The starting design was a 125-residue nanobody, and the model could not place it reliably on its target, a histidine phosphatase family protein from the Patescibacteria group (possibly a single domain). All structures and binding outcomes described here were predicted by computer, not measured.

Target sequence: MKHVYFLRHGQTLFNKKMRHQYASTPLSAEGRKQARAIADKIKELRIDYILTSPYERAKETAELVAEVVGNPPIECSDLLAELRRPKTLHGTSWFSPKSVFIMGLLYLFASRKNWHFSDEENLEEFRLRSKEALDYIASKEGKNILVVTHAGLMSNFISSIKHDGLDSLREYKRALWKTLRIGNCSFVSAKWSPRGKYGETLDGTWSVEEPITCPV

Starting nanobody: QVQLQESGGGTVQPGGSLKLSCSAAPESTISRYAVGWFRQAPGQEREFVAGINWGGEFTYYADSVKGRFTISRDNAMNAVYLQMNSVKAEDTAVYYCAASSLRYLAGTRMEPDYWGQGTQVTVSS

Predicted starting complex, target first:
Amino acid sequence: MKHVYFLRHGQTLFNKKMRHQYASTPLSAEGRKQARAIADKIKELRIDYILTSPYERAKETAELVAEVVGNPPIECSDLLAELRRPKTLHGTSWFSPKSVFIMGLLYLFASRKNWHFSDEENLEEFRLRSKEALDYIASKEGKNILVVTHAGLMSNFISSIKHDGLDSLREYKRALWKTLRIGNCSFVSAKWSPRGKYGETLDGTWSVEEPITCPV
Amino acid sequence: QVQLQESGGGTVQPGGSLKLSCSAAPESTISRYAVGWFRQAPGQEREFVAGINWGGEFTYYADSVKGRFTISRDNAMNAVYLQMNSVKAEDTAVYYCAASSLRYLAGTRMEPDYWGQGTQVTVSS
């Protein structure tokens, strides 16, 4: 059995300003404070392995938490990256006409498995990557694993665990809405249990608990 | 399916520079794959050198080449590049371009599904 803790990265200035982020967008001062606060709260969980998204905001969160919880190994994987949005949106306001138009198209065509606006990841690709990411996490040798990632990917994880995937746009919206309420540096506790019989494949069962909001 | 072709190999003096290219065949596109460079010296196992995710925003390097080699991609040209600077005798090897259908890298690990035929790089004094 493994205990897995999904942690949303700390606040960035682009979160605060409601702008589409870059891969390199760093934590804000408040985001760093949040990371240290959650690290103090989770010390007793005996984290023995950290997995992180390669995005700067996630890596910095993971590093700050590691310093407090005993410097467990940190492994970086782009399987844990956020849903990739079109590059043309980077730095733009969520409410700009360009953003509203493009995000509207992505939403309207979300169910089309082979459609892209430009260079983004579509919902089917993201759903499949989320499943691969869960398998990746389950393959790690740690017993108490911290996973530092993003709201969109956490929402897919929760949906995959509770609802056997994202089969409709309605289910995606519901999962995303729940996860977005958690905020930066909030976290979700999960368990992975190996499937019954000794000597079978390393398949297992995931379960998720209620989200825990960031203490600050 | 993607078919990969390396080019740009050759002989270079120690401390010199060389740029390798990896192109996909015209009917396939490299833009949806994670791409990496591997190398194999005589009597050695093939080793990871550098990797780039499908979007180009994340790059990974083996410790032995970090700071000297740069991986990049140009999806408009359907190509991935390895810029080799400050080369050493130890960099002498056959260099292979590789792609993963998973489109992602796990740090410096990569599990390629598709391989090029290789290009020789020789660092000779």
């Amino acid at each position: 059995m493994k205990h897995v803790y999904f942690l949303r990265h700390g606040q960035t200035l682009f979160n605060k300003k409601m702008r589409h982020q870059y891969a390199s967008t760093p934590l804000s001062a408040e985001g760093r404070k949040q990371a240290r606060a959650i690290a103090d709260k989770i010390k007793e969980l005996r984290i023995d392995y950290i997995l992180t998204s390669p995005y700067e905001r996630a890596k910095e969160t993971a590093e700050l938490v590691a310093e407090v919880v005993g410097n467990p190994p940190i492994e970086c994987s782009d399987l844990l990256a956020e849903l990739r949005r079109p590059k043309t949106l980077h730095g733009t306001s969520w409410f700009s006409p360009k953003s509203v138009f493009i995000m509207g198209l992505l939403y309207l065509f979300a169910s089309r498995k082979n459609w892209h606006f430009s260079d983004e990841e579509n919902l089917e690709e993201f759903r499949l990557r989320s499943k691969e990411a869960l398998d990746y996490i389950a393959s790690k040798e740690g017993k108490n694993i911290l996973v530092v990632t993003h709201a969109g990917l956490m929402s897919n994880f929760i949906s995959s665990i509770k609802h056997d995937g994202l089969d409709s746009l309605r289910e995606y919206k519901r999962a995303l809405w729940k996860t977005l309420r958690i905020g930066n540096c909030s976290f979700v506790s999960a368990k992975w249990s190996p499937r019954g019989k000794y000597g079978e494949t390393l398949d297992g069962t995931w379960s998720v608990e209620e989200p825990i909001t960031c203490p600050v | 399916q993607v078919q990969l072709q390396e080019s740009g190999g050759g002989t270079v003096q120690p401390g010199g520079s060389l740029k390798l290219s990896c192109s996909a065949a015209p009917e396939s596109t490299i833009s949806r794959y994670a791409v990496g460079w591997f190398r194999q010296a005589p009597g050695q196992e093939r080793e990871f050198v550098a990797g780039i995710n499908w979007g180009g925003e994340f790059t990974y390097y083996a410790d032995s080449v970090k700071g000297r080699f740069t991986i990049s991609r140009d999806n408009a040209m359907n190509a991935v590049y390895l810029q080799m600077n400050s080369v050493k005798a130890e960099d002498t090897a056959v260099y292979y371009c590789a792609a993963s259908s998973l489109r992602y890298l796990a740090g410096t690990r990569m599990e390629p599904d598709y391989w090029g035929q290789g290009t020789q790089v020789t660092v000779s004094s």

Residues are numbered sequentially along each chain, not by an antibody scheme. Each trial altered the parent, meaning the best design up to that point.

## Trial 1: Position 105

Leu105 in CDR3, which had no defined contacts, was changed to Ile. Computed binding was essentially unchanged, and the parent was kept. Exchanging one hydrophobic isomer for another left the placement uncertain.

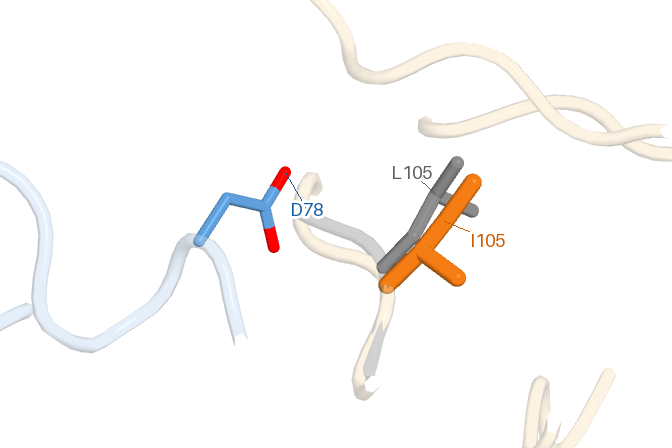
Leu105 to Ile near target Asp78, with the old side chain gray, the new one orange and target residues blue. In every panel, a dashed line is a polar contact in that particular model; only those that persist from model to model count as bonds in the text.

## Trial 2: Position 60

Tyr60 in CDR2, also without defined contacts, was changed to Gln. The modelled interaction got stronger, and this variant became the parent. The nanobody now had an identifiable pose, but Gln60 made no lasting contact with the target, so its benefit was probably indirect.

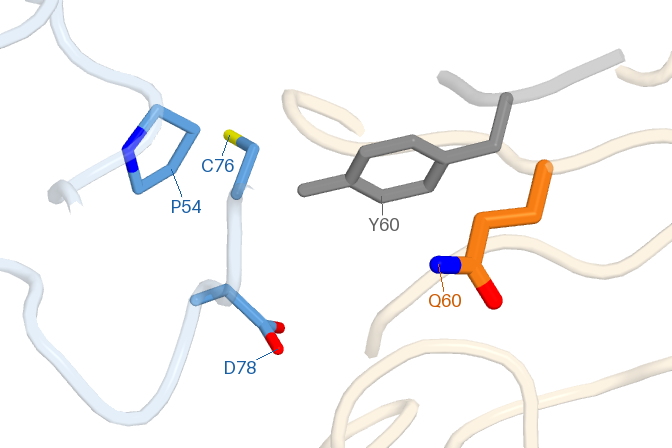
Tyr60 to Gln, with target Pro54, Cys76 and Asp78.

## Trial 3: Positions 32, 57 and 104

The substitutions were Arg32 to Gln, Glu57 to Asp and Tyr104 to Phe. In CDR1, Arg32 had hydrogen-bonded to target His116 and the Glu120 backbone and formed a salt bridge with Glu125. Glu57 had grazed target Tyr55 and Arg84. Tyr104 had lain against target Asp78, Leu79 and Arg129, hydrogen-bonding to Glu121 and Arg129.

Computed binding went down sharply, and the pose became uncertain. Losing the arginine's charge or the tyrosine's hydroxyl could have been responsible.

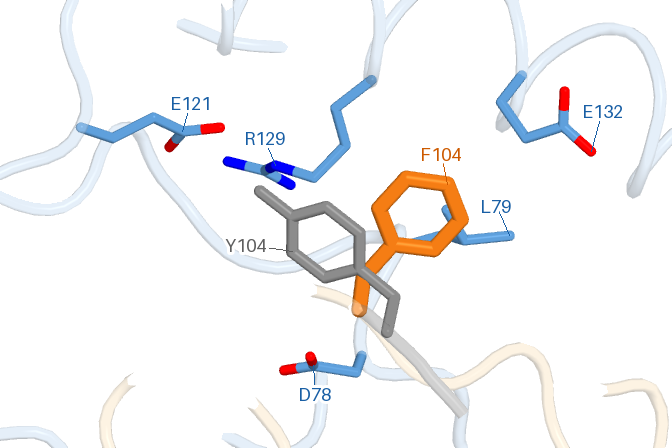
Tyr104 to Phe, with target Asp78, Leu79, Glu121 and Arg129.

## Trial 4: Position 103

Arg103 in CDR3, which rested against target Glu125 and formed a salt bridge with it, was changed to Ser. This was predicted to impair binding severely, leaving no dependable pose. Serine was probably too short to maintain contact with the glutamate.

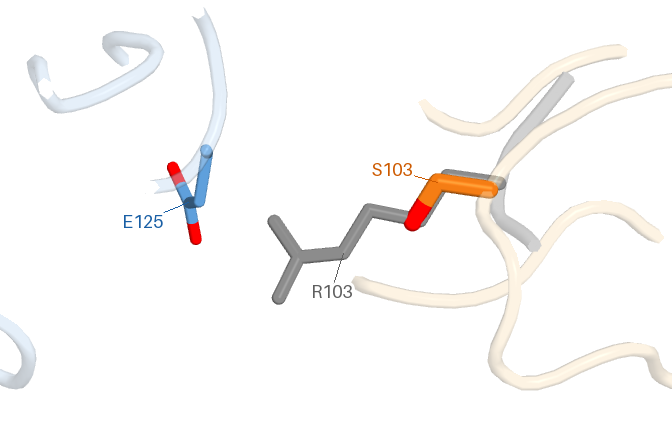
Arg103 to Ser, overlaid on the parent's pose beside target Glu125.

## Trial 5: Positions 53, 55, 58 and 104

This trial combined Asn53 to Gly, Gly55 to Tyr, Phe58 to Tyr and Tyr104 to Asn. Asn53 had hydrogen-bonded to target Asp78, and Gly55 had brushed Arg84. Phe58 had covered target Pro54, Cys76, Ser77 and Asp78, while Tyr104 lay against Asp78, Leu79 and Arg129.

The modelled interaction got much weaker and lost its defined geometry. Removing the Asn53 amide and the Tyr104 ring may have stripped support from around target Asp78.

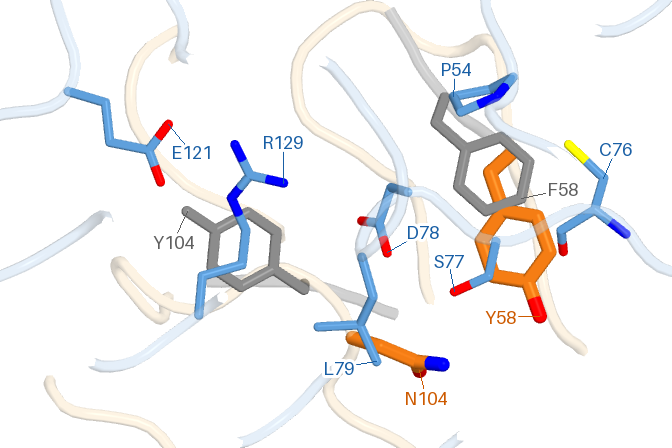
Phe58 to Tyr and Tyr104 to Asn, with target Pro54, Asp78, Leu79 and Arg129.

## Trial 6: Positions 57, 103 and 109

Glu57 to Asp and Arg103 to Ser were joined by Arg109 to Lys. Glu57 had skimmed target Tyr55 and Arg84, Arg103 had paired with Glu125, and Arg109 had no consistent partner. The set was predicted to diminish binding greatly, with no reliable placement. Ser103 had done similar damage alone, so this said little about the other substitutions.

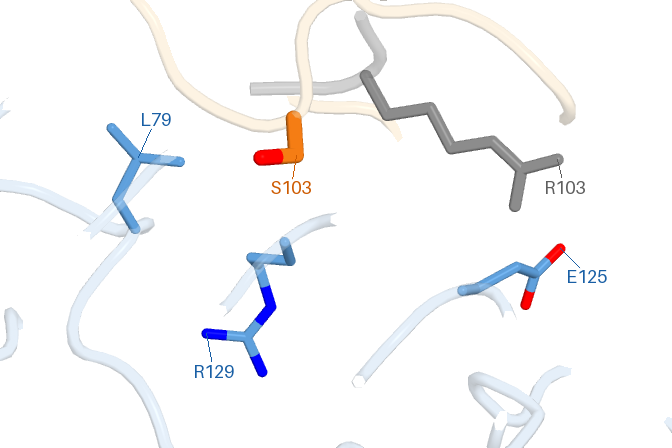
Arg103 to Ser, overlaid on the parent's pose with target Leu79, Glu125 and Arg129.

## Trial 7: Positions 55, 57, 103 and 105

The substitutions were Gly55 to Trp, Glu57 to Asp, Arg103 to His and Leu105 to Ile. Gly55 and Glu57 had only skirted target Arg84, Arg103 had paired with Glu125, and the Leu105 backbone had hydrogen-bonded to Asp78.

Computed binding went up, and all four were carried forward. Trp55 lay against target Arg84 and Lys87, whose long side chains suit a broad aromatic ring. Asp57 gained a hydrogen bond to target Tyr55 and a salt bridge with Arg84. Ile105 kept the backbone bond, while Phe58 lost touch with target Ser77. His103 still rested on target Glu125 without a salt bridge, suggesting that reach mattered more there than charge. The new CDR2 contacts plausibly drove the gain, though no substitution was isolated.

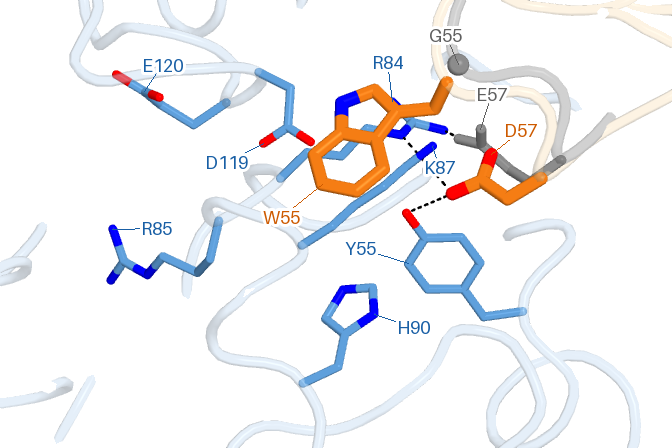
Gly55 to Trp and Glu57 to Asp, with target Tyr55, Arg84 and Lys87.

## Trial 8: Positions 55, 102, 106 and 107

This trial made Trp55 to Arg, Leu102 to Lys, Ala106 to Ser and Gly107 to Arg. Trp55 had leaned on target Arg84 and Lys87, and Ala106 on Leu79. Leu102 and Gly107 had marginal contact with target Glu132 and Ser77, respectively.

Computed binding fell steeply, and no clear pose remained. Among several possible causes, Arg55 would have brought positive charge to an already basic patch.

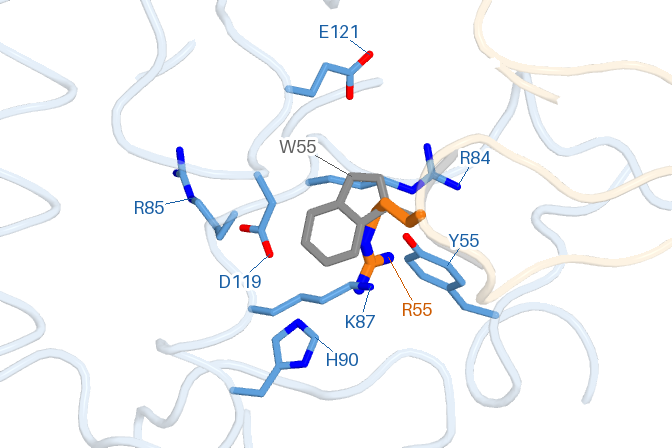
Trp55 to Arg, overlaid on the parent's pose with target Arg84, Arg85 and Lys87.

## Trial 9: Positions 53, 55, 105 and 107

Asn53 to Lys, Trp55 to Asp, Ile105 to Val and Gly107 to Ser were tested together. Asn53 and the Ile105 backbone had bonded to target Asp78, Trp55 had covered Arg84 and Lys87, and Gly107 had grazed Ser77.

The modelled interaction became far weaker, with the placement unresolved. Both new charges looked complementary to nearby target residues, but they may have been poor substitutes for a fitted amide and a large ring.

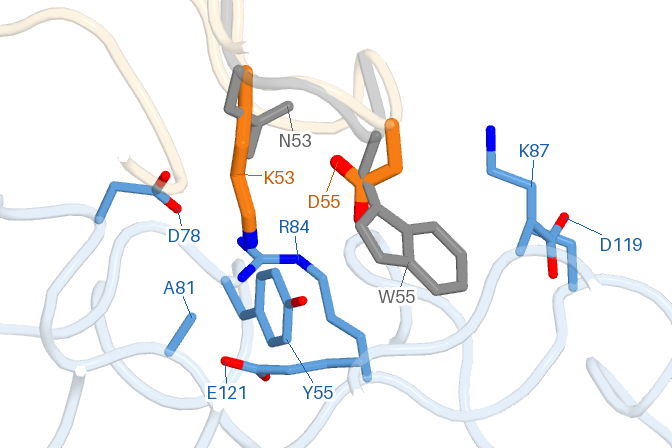
Trp55 to Asp and Asn53 to Lys, overlaid on the parent's pose with target Asp78, Arg84 and Lys87.

## Trial 10: Positions 32, 55, 58 and 107

The substitutions were Arg32 to Lys, Trp55 to Arg, Phe58 to Leu and Gly107 to Arg. Arg32 had linked target His116, Glu120 and Glu125, and Trp55 had met Arg84 and Lys87. Phe58 had covered target Pro54, Cys76 and Asp78, with Gly107 just reaching Ser77.

Together they were predicted to impair binding heavily, and the pose dissolved. Lysine keeps arginine's charge but lacks its branched hydrogen-bonding group, and the lost aromatic rings may also have mattered.

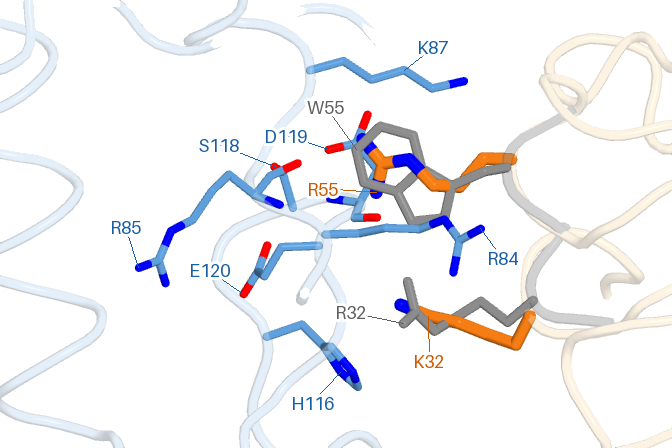
Trp55 to Arg and Arg32 to Lys, overlaid on the parent's pose with target Arg84, Lys87, His116 and Glu120.

## Trial 11: Positions 57, 58, 104 and 106

This trial combined Asp57 to Ala, Phe58 to Tyr, Tyr104 to Trp and Ala106 to Gly. Asp57 had bonded to target Tyr55 and Arg84, and Phe58 had covered Pro54, Cys76 and Asp78. Tyr104 had lain against target Asp78, Leu79 and Arg129, and Ala106 against Leu79.

Computed binding went down a long way, leaving the docking uncertain. Alanine cannot form the aspartate's bonds, and the larger rings may have fitted poorly.

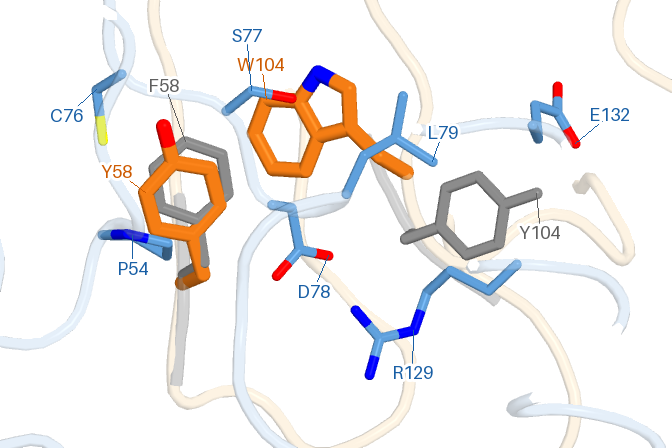
Tyr104 to Trp and Phe58 to Tyr, overlaid on the parent's pose with target Pro54, Asp78, Leu79 and Arg129.

## Trial 12: Position 108

Thr108 in CDR3, which had no regular contact with the target, was changed to Pro. The modelled interaction weakened greatly, and the pose was lost. Contacts did not explain this. Proline restricts the backbone and may have distorted this parent's loop.

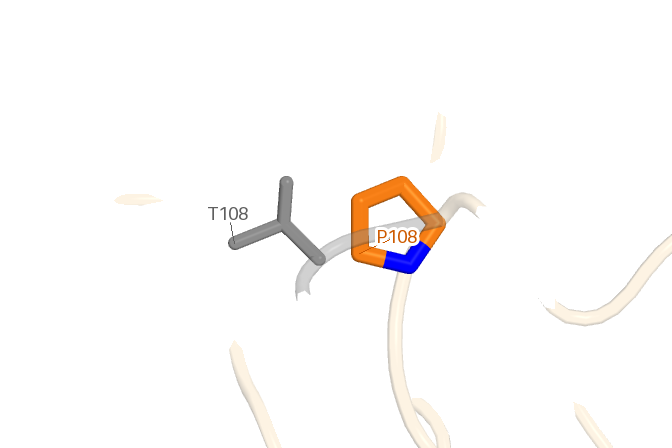
Thr108 to Pro, overlaid on the parent's pose, with no target residue near enough to draw.

## Trial 13: Positions 32, 53, 102 and 107

The substitutions were Arg32 to Phe, Asn53 to Ser, Leu102 to Ile and Gly107 to Ser. Arg32 had engaged target His116, Glu120 and Glu125, and Asn53 had bonded to Asp78. Leu102 and Gly107 had brushed target Glu132 and Ser77.

A large drop in computed binding followed, with no trustworthy pose. Phenylalanine cannot reproduce the arginine's polar network, making it a likely contributor.

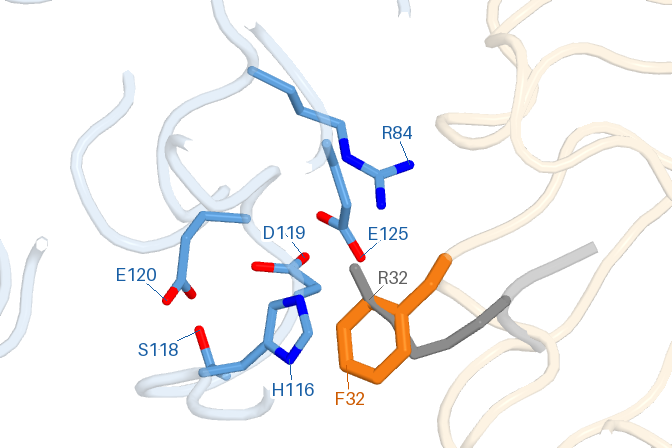
Arg32 to Phe, with target His116, Glu120 and Glu125.

## Trial 14: Positions 33, 106 and 108

This trial made Tyr33 to Arg, Ala106 to Pro and Thr108 to Pro. Of the old residues, only Ala106 had a stable contact, with target Leu79. The combination was predicted to boost binding greatly and became the parent.

Pro106 stayed against target Leu79, while Arg33 and Pro108 had no persistent partners. Elsewhere, Trp54 and Trp55 gained hydrogen bonds to the target's Asp119 backbone, and Trp55 replaced Trp54 against Glu121. Trp55 stopped lying against target Lys87, and Tyr104 left Asp78.

Since Pro108 alone had been harmful, its effect evidently depended on the accompanying substitutions. The paired prolines may have stiffened CDR3 in a useful shape, though Arg33 could also have contributed.

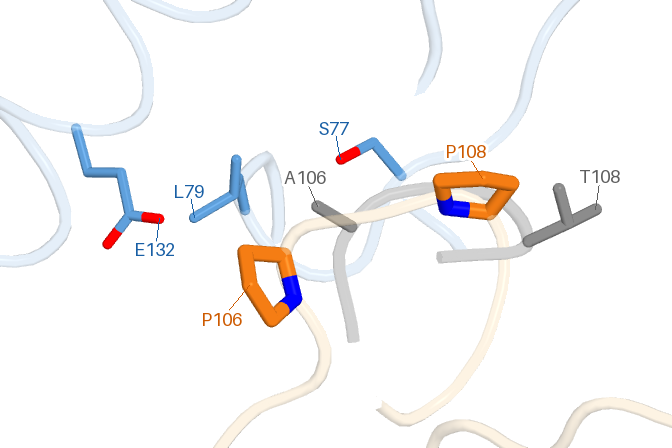
Ala106 to Pro and Thr108 to Pro, with target Ser77, Leu79 and Glu132.

## Trial 15: Positions 32, 53, 58 and 104

Arg32 to Thr, Asn53 to Val, Phe58 to Met and Tyr104 to Val were made together. Arg32 had held target His116, Glu120 and Glu125, Asn53 had bonded to Asp78, and Phe58 had covered Pro54 and Asp78. Tyr104 had lain against target Leu79, Arg129 and Glu132, hydrogen-bonding to the last.

Computed binding dropped sharply, and the pose became indefinite. Polar bonds and aromatic surface were probably lost across all three loops.

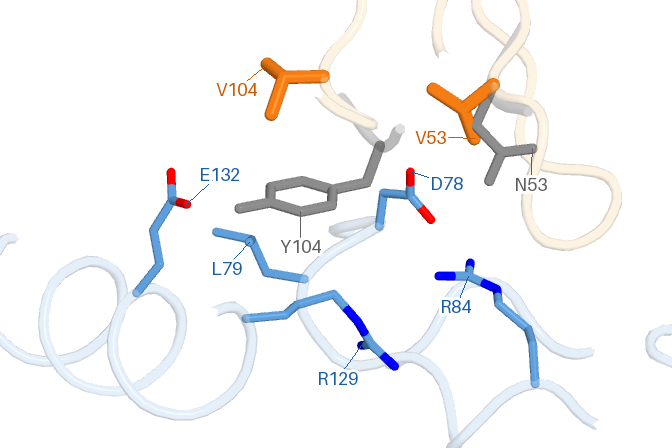
Tyr104 to Val and Asn53 to Val, overlaid on the parent's pose with target Asp78, Leu79, Arg129 and Glu132.

## Trial 16: Positions 32, 53, 57 and 104

The substitutions were Arg32 to Asp, Asn53 to Ile, Asp57 to Ser and Tyr104 to Thr. The old residues had bonded, respectively, to target His116, Glu120 and Glu125; Asp78; Tyr55 and Arg84; and Glu132.

These were predicted to diminish binding severely, and no settled pose emerged. Asp32 would have faced the like-charged target Glu125, and Ser57 could not form a salt bridge.

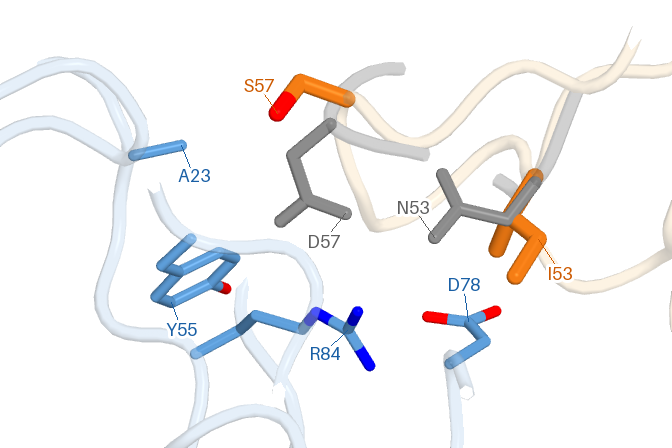
Asp57 to Ser and Asn53 to Ile, overlaid on the parent's pose with target Tyr55, Asp78 and Arg84.

## The resulting design and its interface

The best design came from trial 14, with a confidently modelled interface and far stronger predicted binding than the start. It carried Arg33, Trp55, Asp57, Gln60, His103, Ile105, Pro106 and Pro108.

Final nanobody: QVQLQESGGGTVQPGGSLKLSCSAAPESTISRRAVGWFRQAPGQEREFVAGINWWGDFTQYADSVKGRFTISRDNAMNAVYLQMNSVKAEDTAVYYCAASSLHYIPGPRMEPDYWGQGTQVTVSS

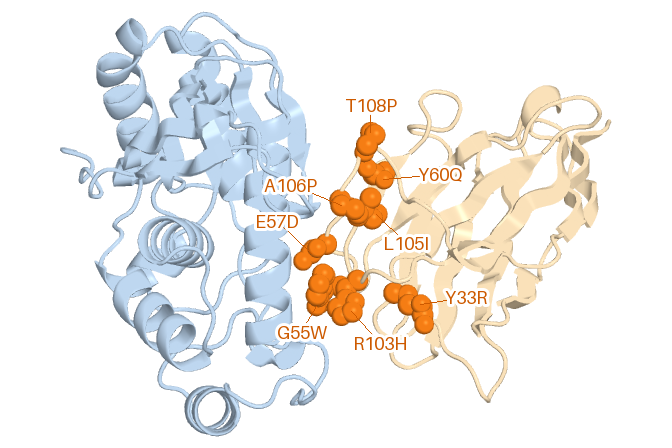
The final complex, with the target pale blue, the binder pale orange and side chains that differ from the start as orange spheres.

The predictions favored Arg32 for bridging target His116, Glu120 and Glu125, and a side chain at 103 that reached Glu125, such as His or Arg. Around target Asp78, they favored hydrogen bonds from Asn53 and the backbone of residue 105, with Phe58 covering Asp78 and Pro54. Target Arg84 suited aromatic Trp55 and acidic Asp57, which also bonded to target Tyr55 despite lying near the like-charged Asp78. Both Trp54 and Trp55 bonded to the target's Asp119 backbone. Tyr104 and Pro106 supplied nonpolar surface for target Leu79, with the tyrosine also meeting Arg129 and hydrogen-bonding to Glu132. Away from direct contact, Gln60 was favored, as was the combination of Arg33 and Pro108 with Pro106.

The predictions argued against Ser103 and against introducing Pro108 alone. They also disfavored charged residues at 55 and replacements for Arg32, Asn53, Phe58 or Tyr104, although those were only tested in combinations.